Mutating a nanobody against a bacterial DUF1819 protein

The target was a bacterial DUF1819 domain-containing protein, possibly just one domain of it. The site was a patch of helices and loops that brought together nonpolar, polar and positively charged side chains.

Target sequence: MTRPGEATHIHTRMMKCALEVEESRAYWQHTDGSDRAAPQQAFDAFWFGARSMPRIKVLLINLRARFDAFPPALAVLHRWPDMSPDTRKLICHWHTQLADPLYRALTGDFLAERRLGPRPEITRDLVTRWVGEQGAERWTLPTRIQLASKLLSAARAAGLVASNRDPRPLTAPRVPDDALEYALYLLRGIETAGPLLDSAYFASLGLTGGILEDRLRALPGLRFRRQGDLVDFGWRYPDLAAWADAKLGAAPVAQRAQEAAP

Starting nanobody: QVQLQESGGGLVQPGGSLRLSCAASGRIFSSASMSWFRQAPGKEREFVAVALEDDDDQFYADSVQGRFTVSRDDAKNTVYLQMNSLKPEDTAVYYCAIIEHRDDEPDLLYWGQGTQVTVSS

Structure prediction before any mutation:
Amino acid sequence: MTRPGEATHIHTRMMKCALEVEESRAYWQHTDGSDRAAPQQAFDAFWFGARSMPRIKVLLINLRARFDAFPPALAVLHRWPDMSPDTRKLICHWHTQLADPLYRALTGDFLAERRLGPRPEITRDLVTRWVGEQGAERWTLPTRIQLASKLLSAARAAGLVASNRDPRPLTAPRVPDDALEYALYLLRGIETAGPLLDSAYFASLGLTGGILEDRLRALPGLRFRRQGDLVDFGWRYPDLAAWADAKLGAAPVAQRAQEAAP
Amino acid sequence: QVQLQESGGGLVQPGGSLRLSCAASGRIFSSASMSWFRQAPGKEREFVAVALEDDDDQFYADSVQGRFTVSRDDAKNTVYLQMNSLKPEDTAVYYCAIIEHRDDEPDLLYWGQGTQVTVSS
Repeated sequence: MTRPGEATHIHTRMMKCALEVEESRAYWQHTDGSDRAAPQQAFDAFWFGARSMPRIKVLLINLRARFDAFPPALAVLHRWPDMSPDTRKLICHWHTQLADPLYRALTGDFLAERRLGPRPEITRDLVTRWVGEQGAERWTLPTRIQLASKLLSAARAAGLVASNRDPRPLTAPRVPDDALEYALYLLRGIETAGPLLDSAYFASLGLTGGILEDRLRALPGLRFRRQGDLVDFGWRYPDLAAWADAKLGAAPVAQRAQEAAP
Repeated sequence: QVQLQESGGGLVQPGGSLRLSCAASGRIFSSASMSWFRQAPGKEREFVAVALEDDDDQFYADSVQGRFTVSRDDAKNTVYLQMNSLKPEDTAVYYCAIIEHRDDEPDLLYWGQGTQVTVSS
């Protein structure tokens, strides 16, 4: 069985489908990925509200690339009870990074470096120029502007940009433990460029170096250790599915064992 | 086979207004963007404004922000540019463009013939 890999071919589907947190949530609620979702099915059942068939087709193409392409992620998300808004947006962020090399490079490299600089701000004009550098001569200026606008909208929805008007402060969102554990177990099963701890998936969120490792040491789903260049994640579960069974399938304990035991 | 025809250019005094129109004919994909460019004598053609297709958003060059307004009427395949508070620096040939974006291929650009706008005191 071949591990799925992060997307590497630059595309511009972000122009018509940004982070789309509410639509992603609706998608997870309606399918676990066992069957391919048909556009007519989503249209007839109002999965995304009163959206047109063309819009639904655009959404499904992107949602499949972001979620169905990385099993068993969609099945885990389908059964996730009471996901917090903070965790929801981060899951959308990471799955968009997995499916969109341009978004991954923007958030994990370009914005991440600027956030550490003397003026941690971004403008649409700067992103438009950066987009031009990524696409060579394929894209006209209006295309670059539209793409930059959509990329910034997605980054804002992920909590990486604090404003929709220039200059826009760069921020790092709160990353809950359940989100961080999900990302670690998800990415463990995915072929990505470079070491996991140095990846765009964490760098985009300001989780690098000692900051990230301190978080990992505190996670209940890991027994993280480092000895020089040797990293031992200390995985408590064999895979994402097992993690989800332990963390999401368990009902809250309504009665403690002491109340019923000796 | 997309054909674009601009109209509404002319001579105007500084501070005046003009409204440009660009009617498109022929086969147009439902998700093309419609934009305005301009070219002053001796300069490169530059972006002015775009009316984006999906979100009803407009983007403007810094030099015209707050003075120009772009809009589109998709039923008529027409884009408009309302130019207010015109300055001599706005003197140029204004071009309408329709841009069809395609994944993994260069953008297709369809240009109009241009319409002259002259702002002189």

Whenever binding is described here, the verdict came from scoring the interface of a predicted structure, with nothing measured. Residues are numbered sequentially along each chain, not by an antibody scheme. Each round mutated the current lead, the best nanobody up to that point, and was compared with it.

Round 1. S31->I replaced a CDR1 serine that only grazed target K16. With this mutation, we saw looser predicted binding. The complex could not be modelled reliably, so the contacts offered no explanation. The starting design remained the lead.

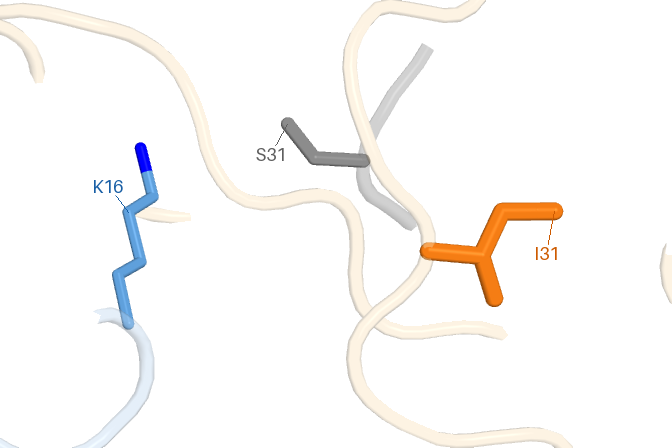
S31->I near target K16, with the old side chain gray, the new one orange and target residues blue. The close-ups each come from a single predicted structure, whose polar contacts are dashed; some don't hold up in repeat predictions, and the text doesn't count them.

Round 2. D54->Q changed a CDR2 aspartate that had no consistent target contact. When it was introduced, predicted binding was essentially unchanged. The glutamine hydrogen-bonded to target K150, but a bond to a flexible lysine probably added little. It was not kept.

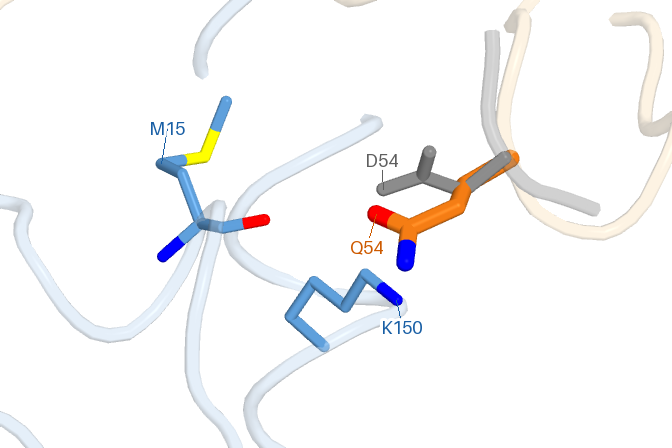
D54->Q with target M15 and K150, the old binder laid onto the new pose.

Round 3. D103->P + D107->E + L109->W altered CDR3. D103 had hydrogen-bonded to target T12 and formed a salt bridge with R13. D107 had hydrogen-bonded to target T140, T143 and the R138 backbone, and L109 had rested against T140. Predicted binding afterwards was weaker. No dependable pose emerged, and no single mutation could be blamed. The set was dropped.

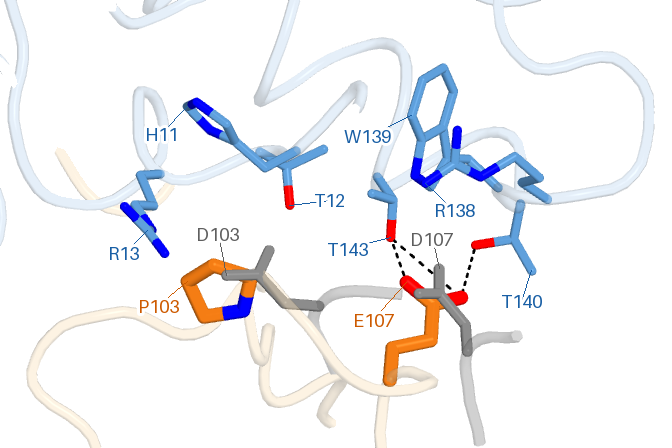
D107->E and D103->P with target H11, T12, R13 and the stretch around T140.

Round 4. L109->V shortened the CDR3 leucine lying against target T140. For this mutation, predicted binding was higher. The valine hardly reached T140, so added contact did not explain the gain. A smaller, beta-branched residue may have suited the loop's conformation. This became the current lead.

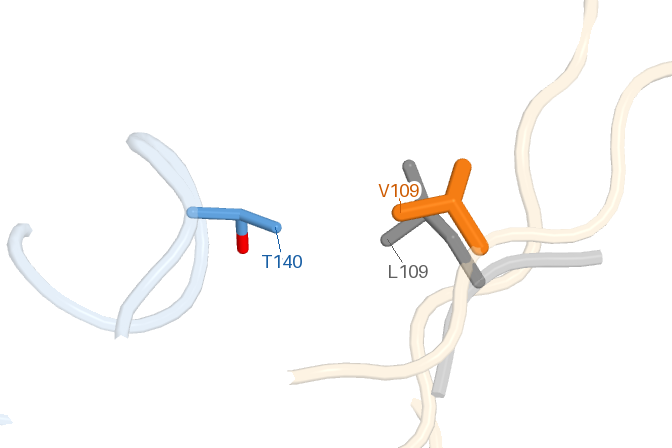
L109->V beside target T140.

Round 5. S33->I + Q58->T + D107->E spanned all three CDRs. S33 had only brushed target P142 and Q146, the Q58 backbone had hydrogen-bonded to target R124, and D107 had engaged target R138, W139, T140 and T143. Introducing the three gave tighter predicted binding. I33 settled against target P142, T143 and Q146, and T58 kept the backbone bond. E107 held on to T140 and T143 but lost R138 and W139. Filling space over the target's proline was a plausible benefit, although no mutation was tested alone. All three were carried forward.

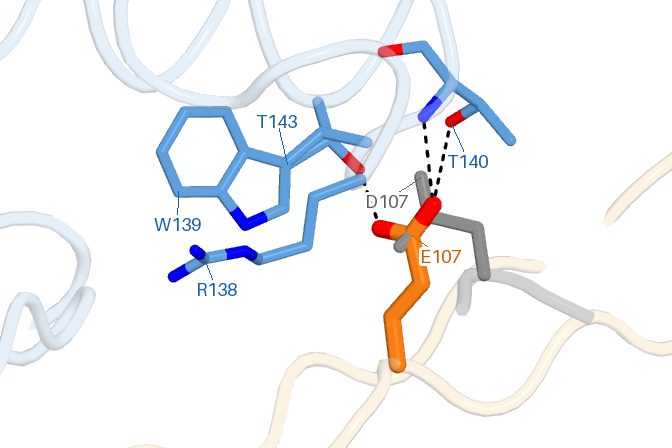
D107->E with target R138, W139, T140 and T143.

Round 6. D54->Q was tried on the current lead, where D54 now formed a salt bridge with target K150. Once it was introduced, modelled binding stayed about level. The glutamine made only faint contact with K150, suggesting that this salt bridge was dispensable. D54 stayed.

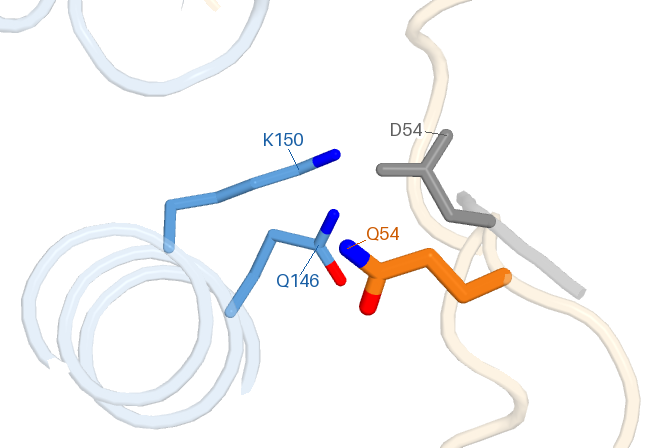
D54->Q near target Q146 and K150.

Round 7. I99->M exchanged a CDR3 isoleucine that leaned on target P142. Predicted binding after the change was about the same. Methionine touched both P142 and T140, while binder V50 lost contact with target I145. Either hydrophobic side chain seemed able to cover the proline, and I99 was retained.

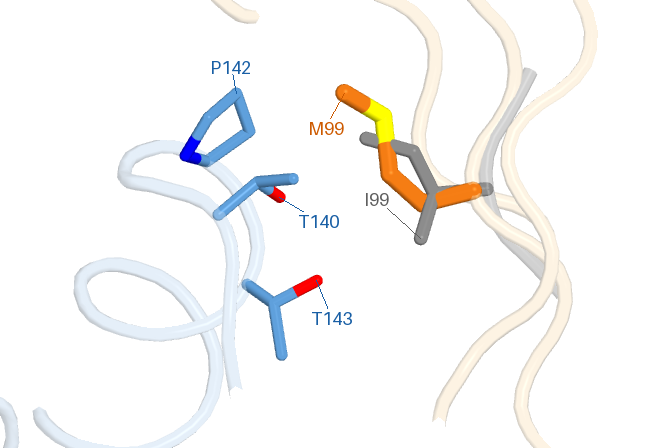
I99->M with target T140, P142 and T143.

Round 8. H101->L replaced a CDR3 histidine nestled against target T12, M15 and K16. For this mutation, computed binding was steady. Leucine kept T12 and M15 and traded K16 for T143, while binder F47 and V50 lost touch with target I145. Filling the space apparently mattered more than having a polar ring. The lead was unchanged.

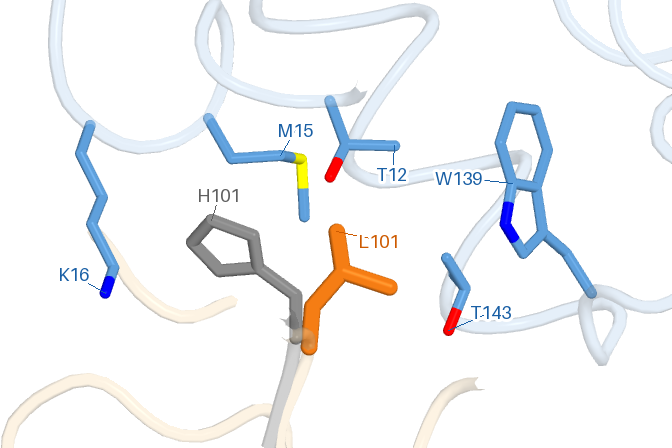
H101->L among target T12, M15, K16, W139 and T143.

Round 9. I33->F enlarged the CDR1 residue covering target P142, T143 and Q146. With phenylalanine there, we saw looser predicted binding. The ring kept those contacts and reached target M15, but binder S35 came away from target P142 and binder V50 from target I145. The extra bulk probably propped the neighboring surfaces apart. I33 stayed.

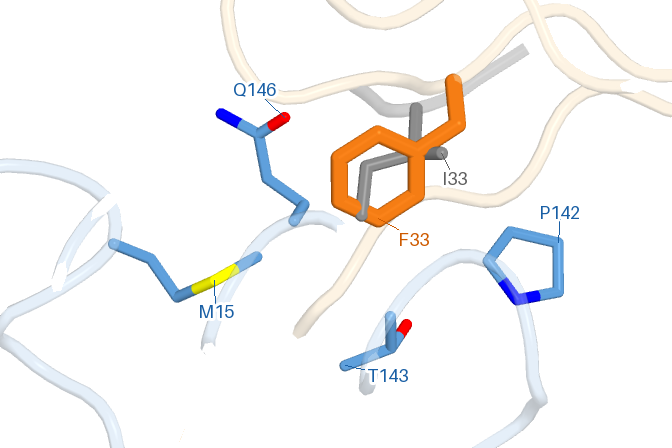
I33->F with target M15, P142, T143 and Q146.

Round 10. I33->F + E53->D + F59->L combined that CDR1 mutation with two in CDR2. I33 had covered target P142, T143 and Q146, the E53 backbone had hydrogen-bonded to Q146, and F59 had lain against target R124 and I145. When these were introduced, predicted binding was greatly weakened. F33 gained M15 but lost T143, D53 made no lasting contact, and L59 kept only I145. New hydrogen bonds from CDR3 did not compensate. The drop exceeded that for I33->F alone, implicating one or both CDR2 mutations. None was kept.

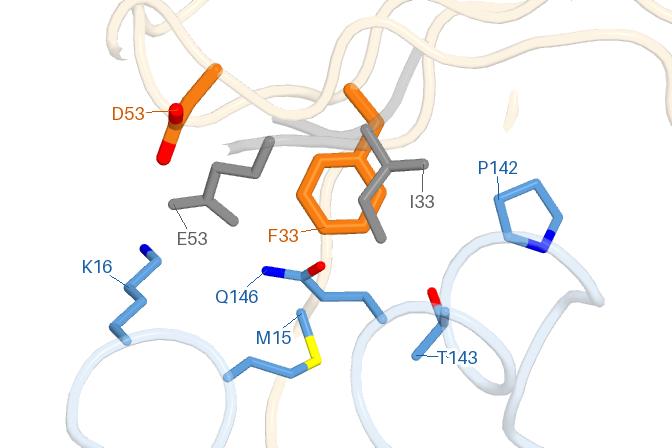
I33->F and E53->D with target M15, K16, P142, T143 and Q146.

Round 11. E53->P replaced the CDR2 glutamate whose backbone hydrogen-bonded to target Q146. Predicted binding after this mutation was stronger. Proline sat against Q146 in place of that bond. In CDR3, H101 gained target T143 and D103 gained H11 and the T12 backbone, although contacts with target R13 were lost. The ring may have stiffened CDR2 in a shape that fitted the helix. This became the current lead.

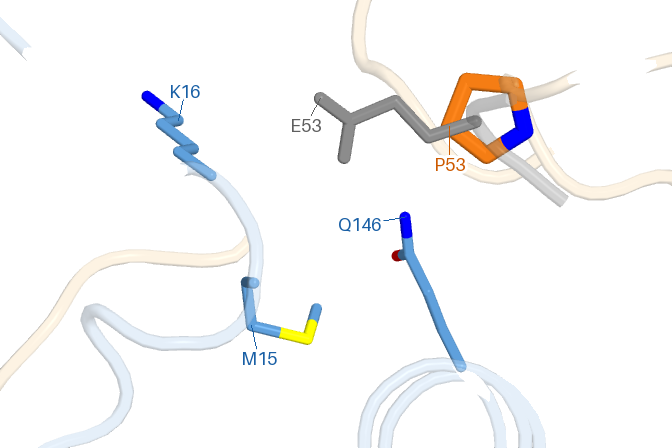
E53->P with target M15, K16 and Q146.

Round 12. L52->Y put an aromatic ring in place of the CDR2 leucine touching target Q146. For this mutation, predicted binding was much lower. Tyrosine touched P142 and Q146 and hydrogen-bonded to the P142 backbone. However, binder I33, V50 and P53 lost contact with target T143, I145 and Q146, respectively. Crowding likely cost more than the new bond returned, and L52 stayed.

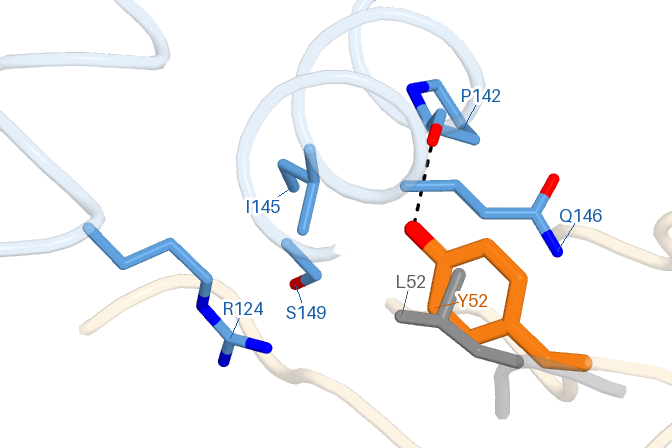
L52->Y with target R124, P142, I145, Q146 and S149.

Round 13. D54->E lengthened the CDR2 acid paired with target K150. With it, we saw steady predicted binding. The salt bridge persisted, and as with glutamine, the position seemed tolerant. The lead did not change.

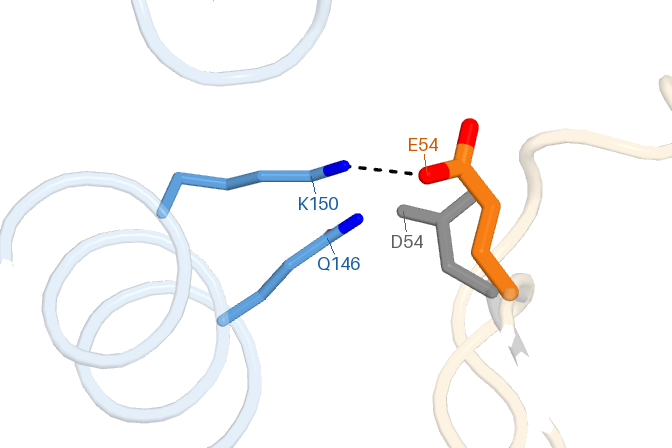
D54->E near target Q146 and K150.

Round 14. D54->E + F59->P + D104->T altered CDR2 and CDR3. D54 had paired with target K150, F59 had lain against target R124 and I145, and D104 had hydrogen-bonded to target H9. When these were introduced, modelled binding was weakened. E54 and P59 kept their partners, but T104 let go of H9 and binder T58 lost its backbone bond to target R124. Since D54->E alone was neutral, the other two were the likelier causes. The set was discarded.

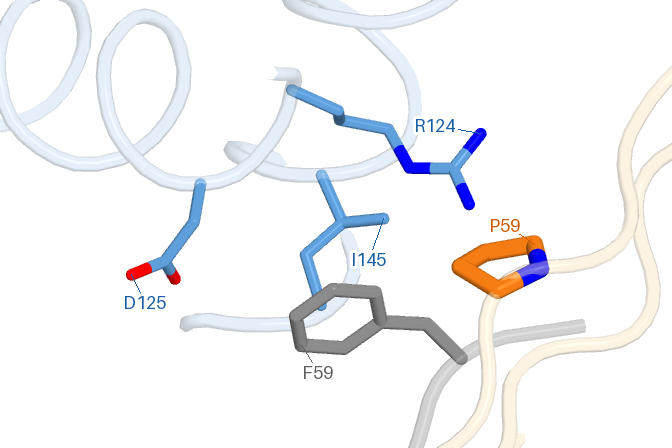
F59->P with target R124, D125 and I145.

The best design was the lead from round 11, carrying S33->I + E53->P + Q58->T + D107->E + L109->V. Its predicted binding was far stronger than the starting nanobody's, and its interface was modelled with confidence.

Final nanobody: QVQLQESGGGLVQPGGSLRLSCAASGRIFSSAIMSWFRQAPGKEREFVAVALPDDDDTFYADSVQGRFTVSRDDAKNTVYLQMNSLKPEDTAVYYCAIIEHRDDEPELVYWGQGTQVTVSS

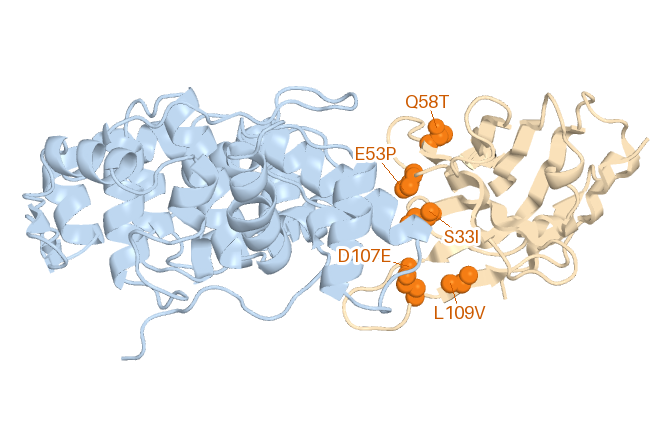
The final complex, with the target pale blue, the binder pale orange and side chains that differ from the start as orange spheres.

Overall, the predictions favored a snug, largely hydrophobic cover over target L141, P142, I145 and Q146. The binder supplied it through framework F37 and F47 together with I33, S35, V50, L52, P53, F59 and I99. Medium aliphatic side chains suited binder positions 33 and 52, proline suited 53, and the compact valine suited 109. Isoleucine or methionine served at 99, and histidine or leucine at 101.

Around this core, binder D103, D104 and E107 hydrogen-bonded to target T12, H9 and T140/T143, respectively, while binder D57 and the T58 backbone held target R124. A charge at binder position 54 appeared optional. The predictions argued against aromatic rings at 33 and 52, even where they added contacts, and against isoleucine at 31. Replacing binder F59, D103 or D104 also looked risky, although those changes were only tried in combination.